Designing a minibinder against a transposase

A tryptophan stands out on the surface we are looking at, set in a strand whose backbone is available for pairing. It belongs to our target, a transposase, or possibly one domain of it, and our binder is a 69-residue miniprotein. Every structure here is a computed model, and every binding outcome is a prediction drawn from such models rather than a measurement.

Here is the target: MMRPADQLPRVYLCTQSVDFRKSINGLSLLVEQSLQLDPFAPALYVFTNRRRDKVKILYWEKNGFCLWYKSLEQERFKWPDEVTTPTCVMDGEQLNRLLDGFDLWRNKPHQTLNYRTVG

And here is the starting binder: GYFEAEIPALFPELRNGKREYVPGRVFVETANIDPIRETLRNLRRDHIIKSVVIYYVDEDGEKERYELQ

Co-folded model of the target and the binder:
């Protein structure tokens, strides 16, 4: 699956939906003010709309922002529904799986909690 | 100015253990052409690209068709 940049070091997925009429300026303000992150950091900031059929990715590229945007006509992306944090941190491989339609969160609590604590 | 690309495509997804293609599109807005080149390179690996339209938008907001070299 396609991503807007090569291997960037960090992906921040915004857990709440966003008004997709926002463009670069609106999303960079959201990163700075709502997420309290640096929109100029070497990171990807990932957003979805309420219907989960669109994804926007904002990142700083040398001397300007890039806004990368994918929409699906008949499908929806799988977003975390039971997460209370404003962002989920992931890497580029996880982002590619999300963009391919995989559900990254269905098994996450089981995999992180039950496997390691019982020795 | 900046570049705009619109790339309608068929995207492979795994549904019920089967690989299926679903319609969708990618848009890119960027000051540099490199993100568009990268997007196209990656889409060509695994996807069916329907078309590619790239515009350069100048500081007055006027659009000109851009031919990728």

The binder's second strand runs alongside the target's, with binder P23, R25, F27 and E29 making backbone hydrogen bonds to target E73, S71, Y69 and L67. Our tryptophan, W68, meets binder V26 and T39. The binder's first strand lies over target K70, L72 and E75, while its first helix reaches target K62 and C66. Each trial mutates the best design so far, which we call the parent sequence.

Trial 1. F11->R may render the binder far less potent at binding the target than the parent sequence. In the binder's first strand, F11 rests against target K70 and L72. With arginine, no reliable bound arrangement emerges. A positive charge is probably a poor substitute for a ring lying between a lysine and a leucine.

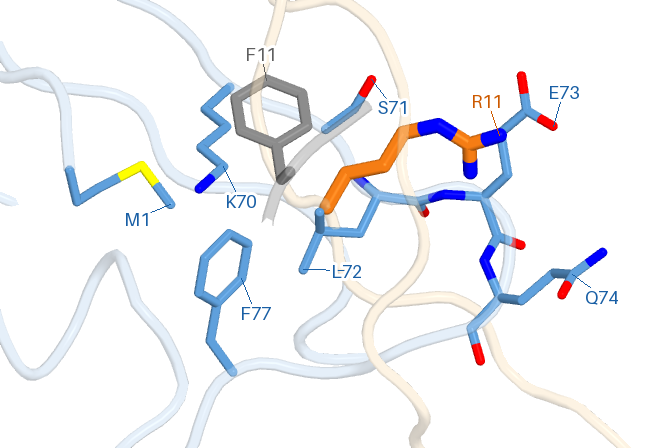
F11->R is laid onto the earlier design's pose, with the old side chain gray, the new one orange, and target residues including K70 and L72 blue. Dashes in these pictures mark polar contacts in a single prediction; the text counts only contacts that most of the models share.

Trial 2. If we apply P35->D and I48->K, predicted binding falls steeply. Binder P35, in the first helix, sits against target C66, while binder I48, in a loop, has no lasting contact. The variant cannot be placed with confidence. Charging the proline's contact site is the likelier cause, but we cannot separate the mutations.

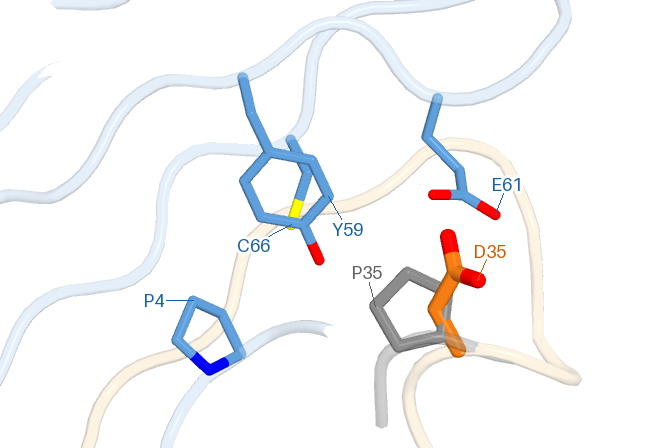
P35->D is laid onto the earlier design's pose near target P4, Y59, E61 and C66.

Trial 3. The predicted effect of L14->E on affinity is beneficial. The leucine, in the binder's first strand, has no consistent partner, whereas glutamate lies against target F102. Its methylene groups may supply that contact, since even a charged side chain has a nonpolar stem. We carry E14 forward in the parent sequence.

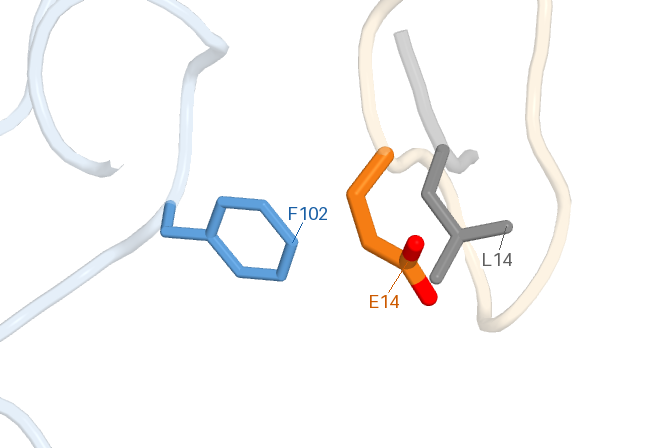
L14->E is shown beside target F102.

Trial 4. T39->N is predicted to leave the binder much less potent. Binder T39 hydrogen-bonds to target W68 from the first helix, and with asparagine the whole complex becomes uncertain. Asparagine can form hydrogen bonds too, so threonine's particular shape and hydroxyl placement may be what matters.

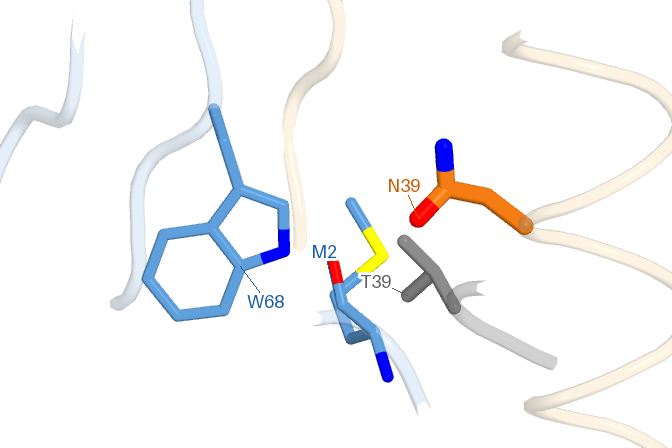
T39->N is shown with target M2 and W68.

Trial 5. If we make P35->I, computed binding drops sharply. In the parent sequence, binder P35 now touches target E61 as well as C66, and isoleucine yields no dependable placement. Being nonpolar is apparently insufficient, and proline's compact ring may suit the beginning of this helix.

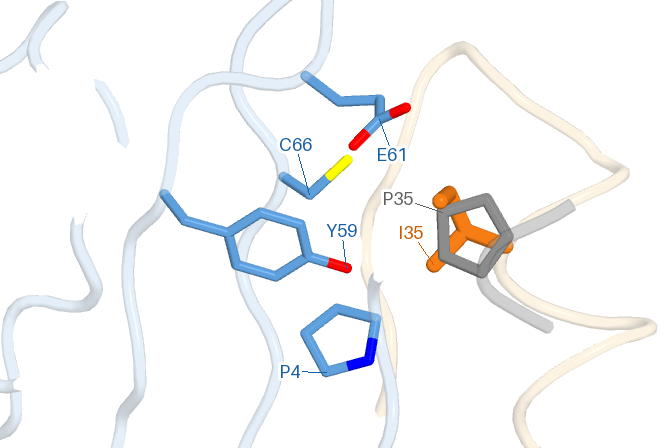
P35->I is shown among target P4, Y59, E61 and C66.

Trial 6. For F11->H, the expected effect on affinity is strongly detrimental. Binder F11 leans on target K70 at this stage, and the histidine variant finds no convincing fit. Histidine keeps an aromatic ring, but perhaps one too small and polar for the lysine's hydrocarbon stem.

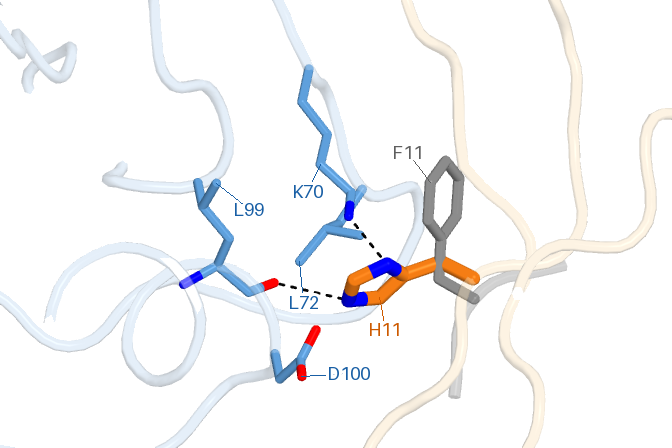
F11->H is shown with target K70, L72, L99 and D100.

Trial 7. F11->Y together with D46->F may make the binder far less potent. Binder F11 contacts target K70, while D46, in the binder's first helix, has no regular partner. The new complex is too uncertain for us to read its contacts. Either the added hydroxyl or the new hydrophobic group on the helix could be responsible.

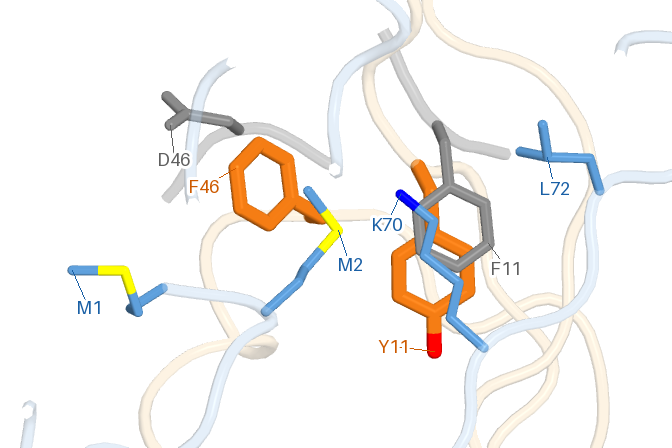
F11->Y and D46->F are shown with target M1, M2, K70 and L72.

Trial 8. If we introduce E14->M and D34->Y, modelled binding goes down. Methionine keeps the contact with target F102. In the binder's first helix, D34 grazes target K62, while tyrosine instead brushes target P4 and E61. Nearby, binder N32 loses its hydrogen bonds to target N63 and the E61 backbone. The bulky ring may disturb that loop, although neither mutation is tested alone.

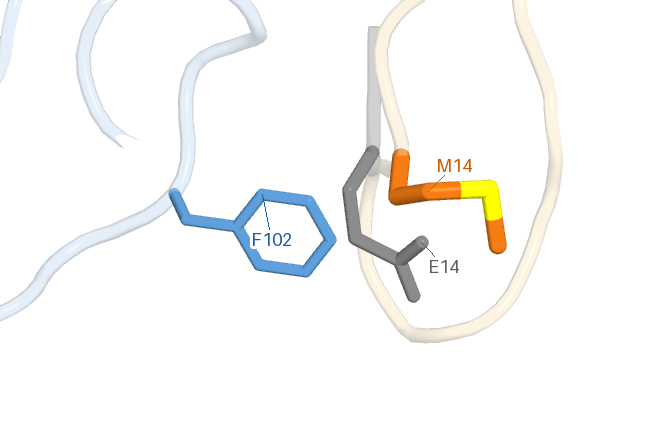
E14->M is shown next to target F102.

Trial 9. The computed effect of V28->D on affinity is severely detrimental. Binder V28, in the pairing strand, only skims target C66, L67 and W68, yet aspartate leaves no trustworthy complex. Valine favors strands, whereas aspartate suits them poorly and is costly to shield from water, so the pairing itself may suffer.

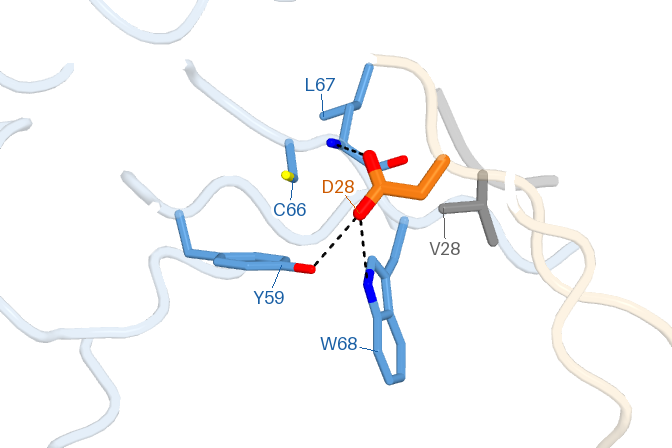
V28->D is shown with target Y59, C66, L67 and W68.

Trial 10. P23->L with D46->K is expected to render the binder far less potent. In the second strand, binder P23 nestles against target E73 and shares a backbone hydrogen bond with it, while binder D46 has no stable contact. The variant's position is unresolved. Losing proline's rigidity is a plausible cause, though the lysine may contribute.

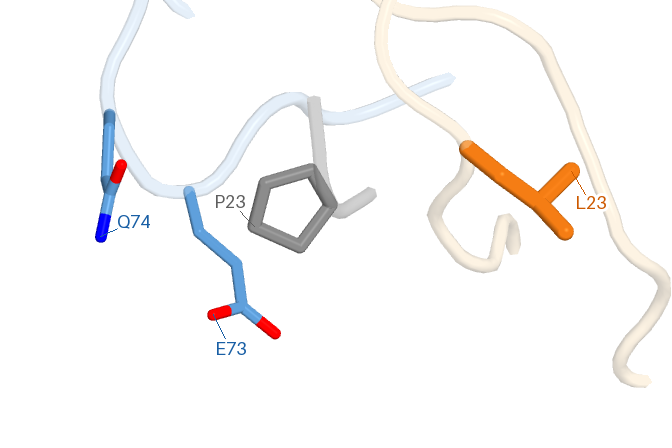
P23->L is laid onto the earlier design's pose beside target E73 and Q74.

Trial 11. If we apply E13->F, predicted binding rises greatly. Binder E13, in the first strand, touches target E75 and G101, putting like charges close together. Phenylalanine keeps both contacts and adds target L72, F77 and D100. Binder E14 also gains a contact with target G101, and binder R19 a salt bridge to target D100. We can infer a double benefit from removing repulsion and covering a hydrophobic patch. F13 joins the parent sequence.

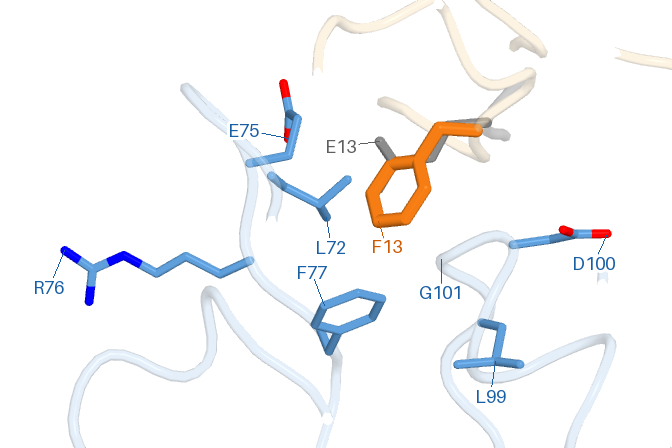
E13->F is shown among target residues including L72, E75, F77, D100 and G101.

Trial 12. For Y2->H with P12->L, the modelled effect on affinity is beneficial. Both lie in the binder's first strand. Before and after, position 2 has no persistent contact and position 12 merely grazes target D100, so their own contacts do not explain the gain. Elsewhere, binder F11 regains target L72 and binder N42 meets target M1, suggesting a subtle repositioning. We carry both mutations forward without knowing which helps.

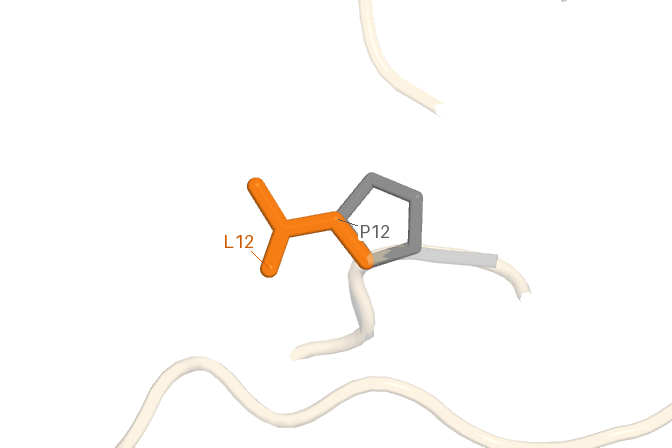
P12->L is shown with no target residue near enough to be drawn.

Trial 13. P23->Y may leave the binder much less potent than the parent sequence. Binder P23 holds target E73 through packing and a backbone hydrogen bond, and tyrosine gives no credible docking. Because this mutation comes alone, it strengthens the inference that proline's shape or constrained backbone matters here.

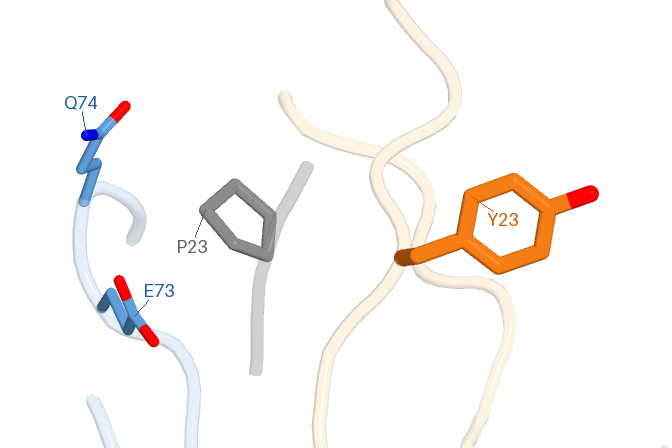
P23->Y is laid onto the earlier design's pose near target E73 and Q74.

Trial 14. If we make T39->R, binding is expected to go down. Arginine rests against target W68 but lacks threonine's hydrogen bond to it, and binder N42 loses contact with target M1. A long side chain lying on the ring may offer partial compensation, which would fit the heavier penalty for the shorter asparagine.

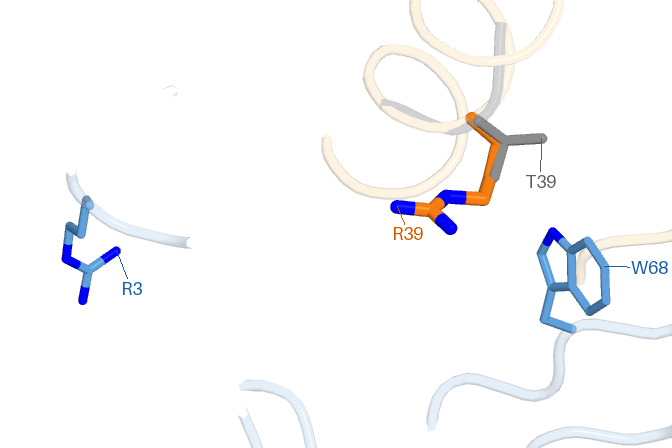
T39->R is shown with target R3 and W68.

Trial 15. For F13->Y, essentially no effect on affinity is expected. Tyrosine keeps the contacts with target L72, E75, D100 and G101, loses target F77, and adds a hydrogen bond to the backbone of target R76. The gain and loss seem to cancel, and the parent sequence keeps F13.

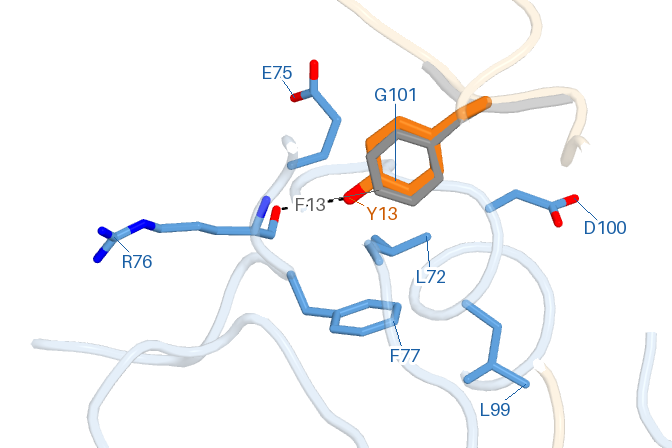
F13->Y is shown among target residues including L72, E75, R76 and F77.

Trial 16. F11->Q with P23->N is predicted to make the binder far less potent. Binder F11 covers target K70 and L72, and binder P23 pairs with target E73. With both replaced by polar amides, no well-defined complex appears. Each position has already proved sensitive alone, so either could account for the loss.

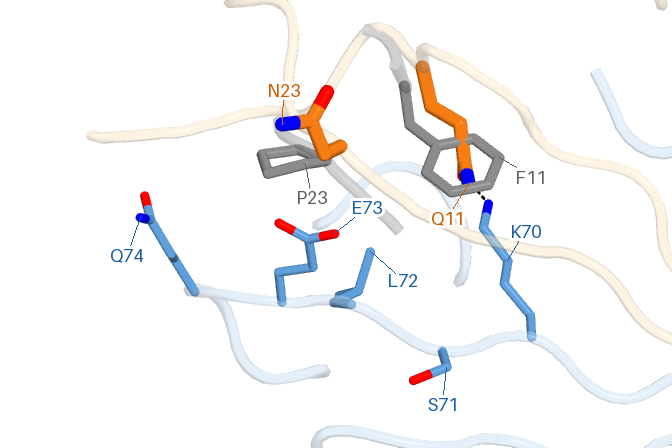
F11->Q and P23->N are shown with target K70, S71, L72, E73 and Q74.

Trial 17. If we apply R25->S and T39->K, computed binding declines. Serine preserves the second strand's backbone hydrogen bond to target S71, while lysine trades threonine's hydrogen bond to target W68 for packing. Binder V26, P35 and N42 lose their contacts with target W68, C66 and M1, respectively. The resemblance to T39->R points toward the lysine, but we cannot clear the serine.

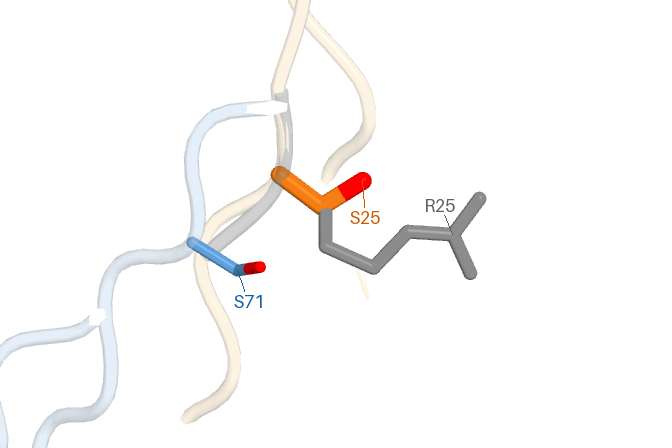
R25->S is shown beside target S71.

Our best design is therefore the one from trial 12, carrying Y2->H, P12->L, E13->F and L14->E. It is predicted to bind far better than the starting binder, and its interface is modelled with confidence.

Here is its sequence: GHFEAEIPALFLFERNGKREYVPGRVFVETANIDPIRETLRNLRRDHIIKSVVIYYVDEDGEKERYELQ

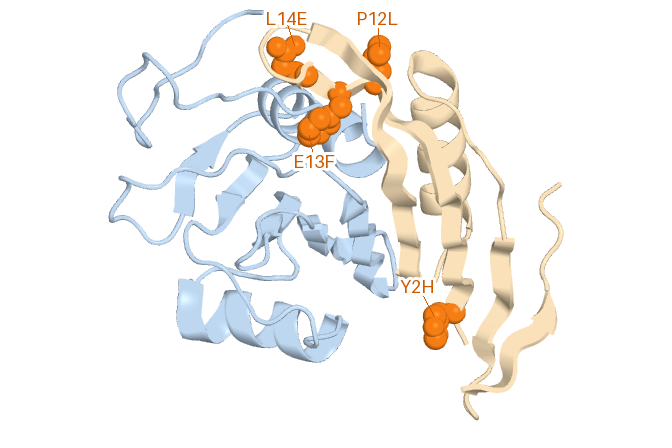
The whole final complex is shown with the target pale blue, the binder pale orange, and the side chains that differ from the start as orange spheres.

So what does this target want from a binder? The predictions favor a strand that pairs with target L67 through E73, using the backbones of binder P23, R25, F27 and E29, with binder V26 against target W68 and K70. Along that strand they favor proline at position 23, and valine over aspartate at 28, even though the valine hardly contacts the target.

On the binder's first strand, they favor phenylalanine at 11, against target K70 and L72, and either phenylalanine or tyrosine at 13, near target L72, E75 and G101. Glutamate is preferred to leucine at 14, where it ends up touching target G101 and F102 and making a backbone hydrogen bond with target D100.

Around the binder's first helix, they favor compact residues: proline at 35 against target C66, threonine at 39 bonding to target W68, and the polar links from binder N32 and D34 to target E61, K62 and N63. What the predictions advise against is a negative charge at binder position 13, a polar or charged replacement at 11, giving up proline at 23 or 35, and an amide or a long basic side chain where threonine meets the tryptophan.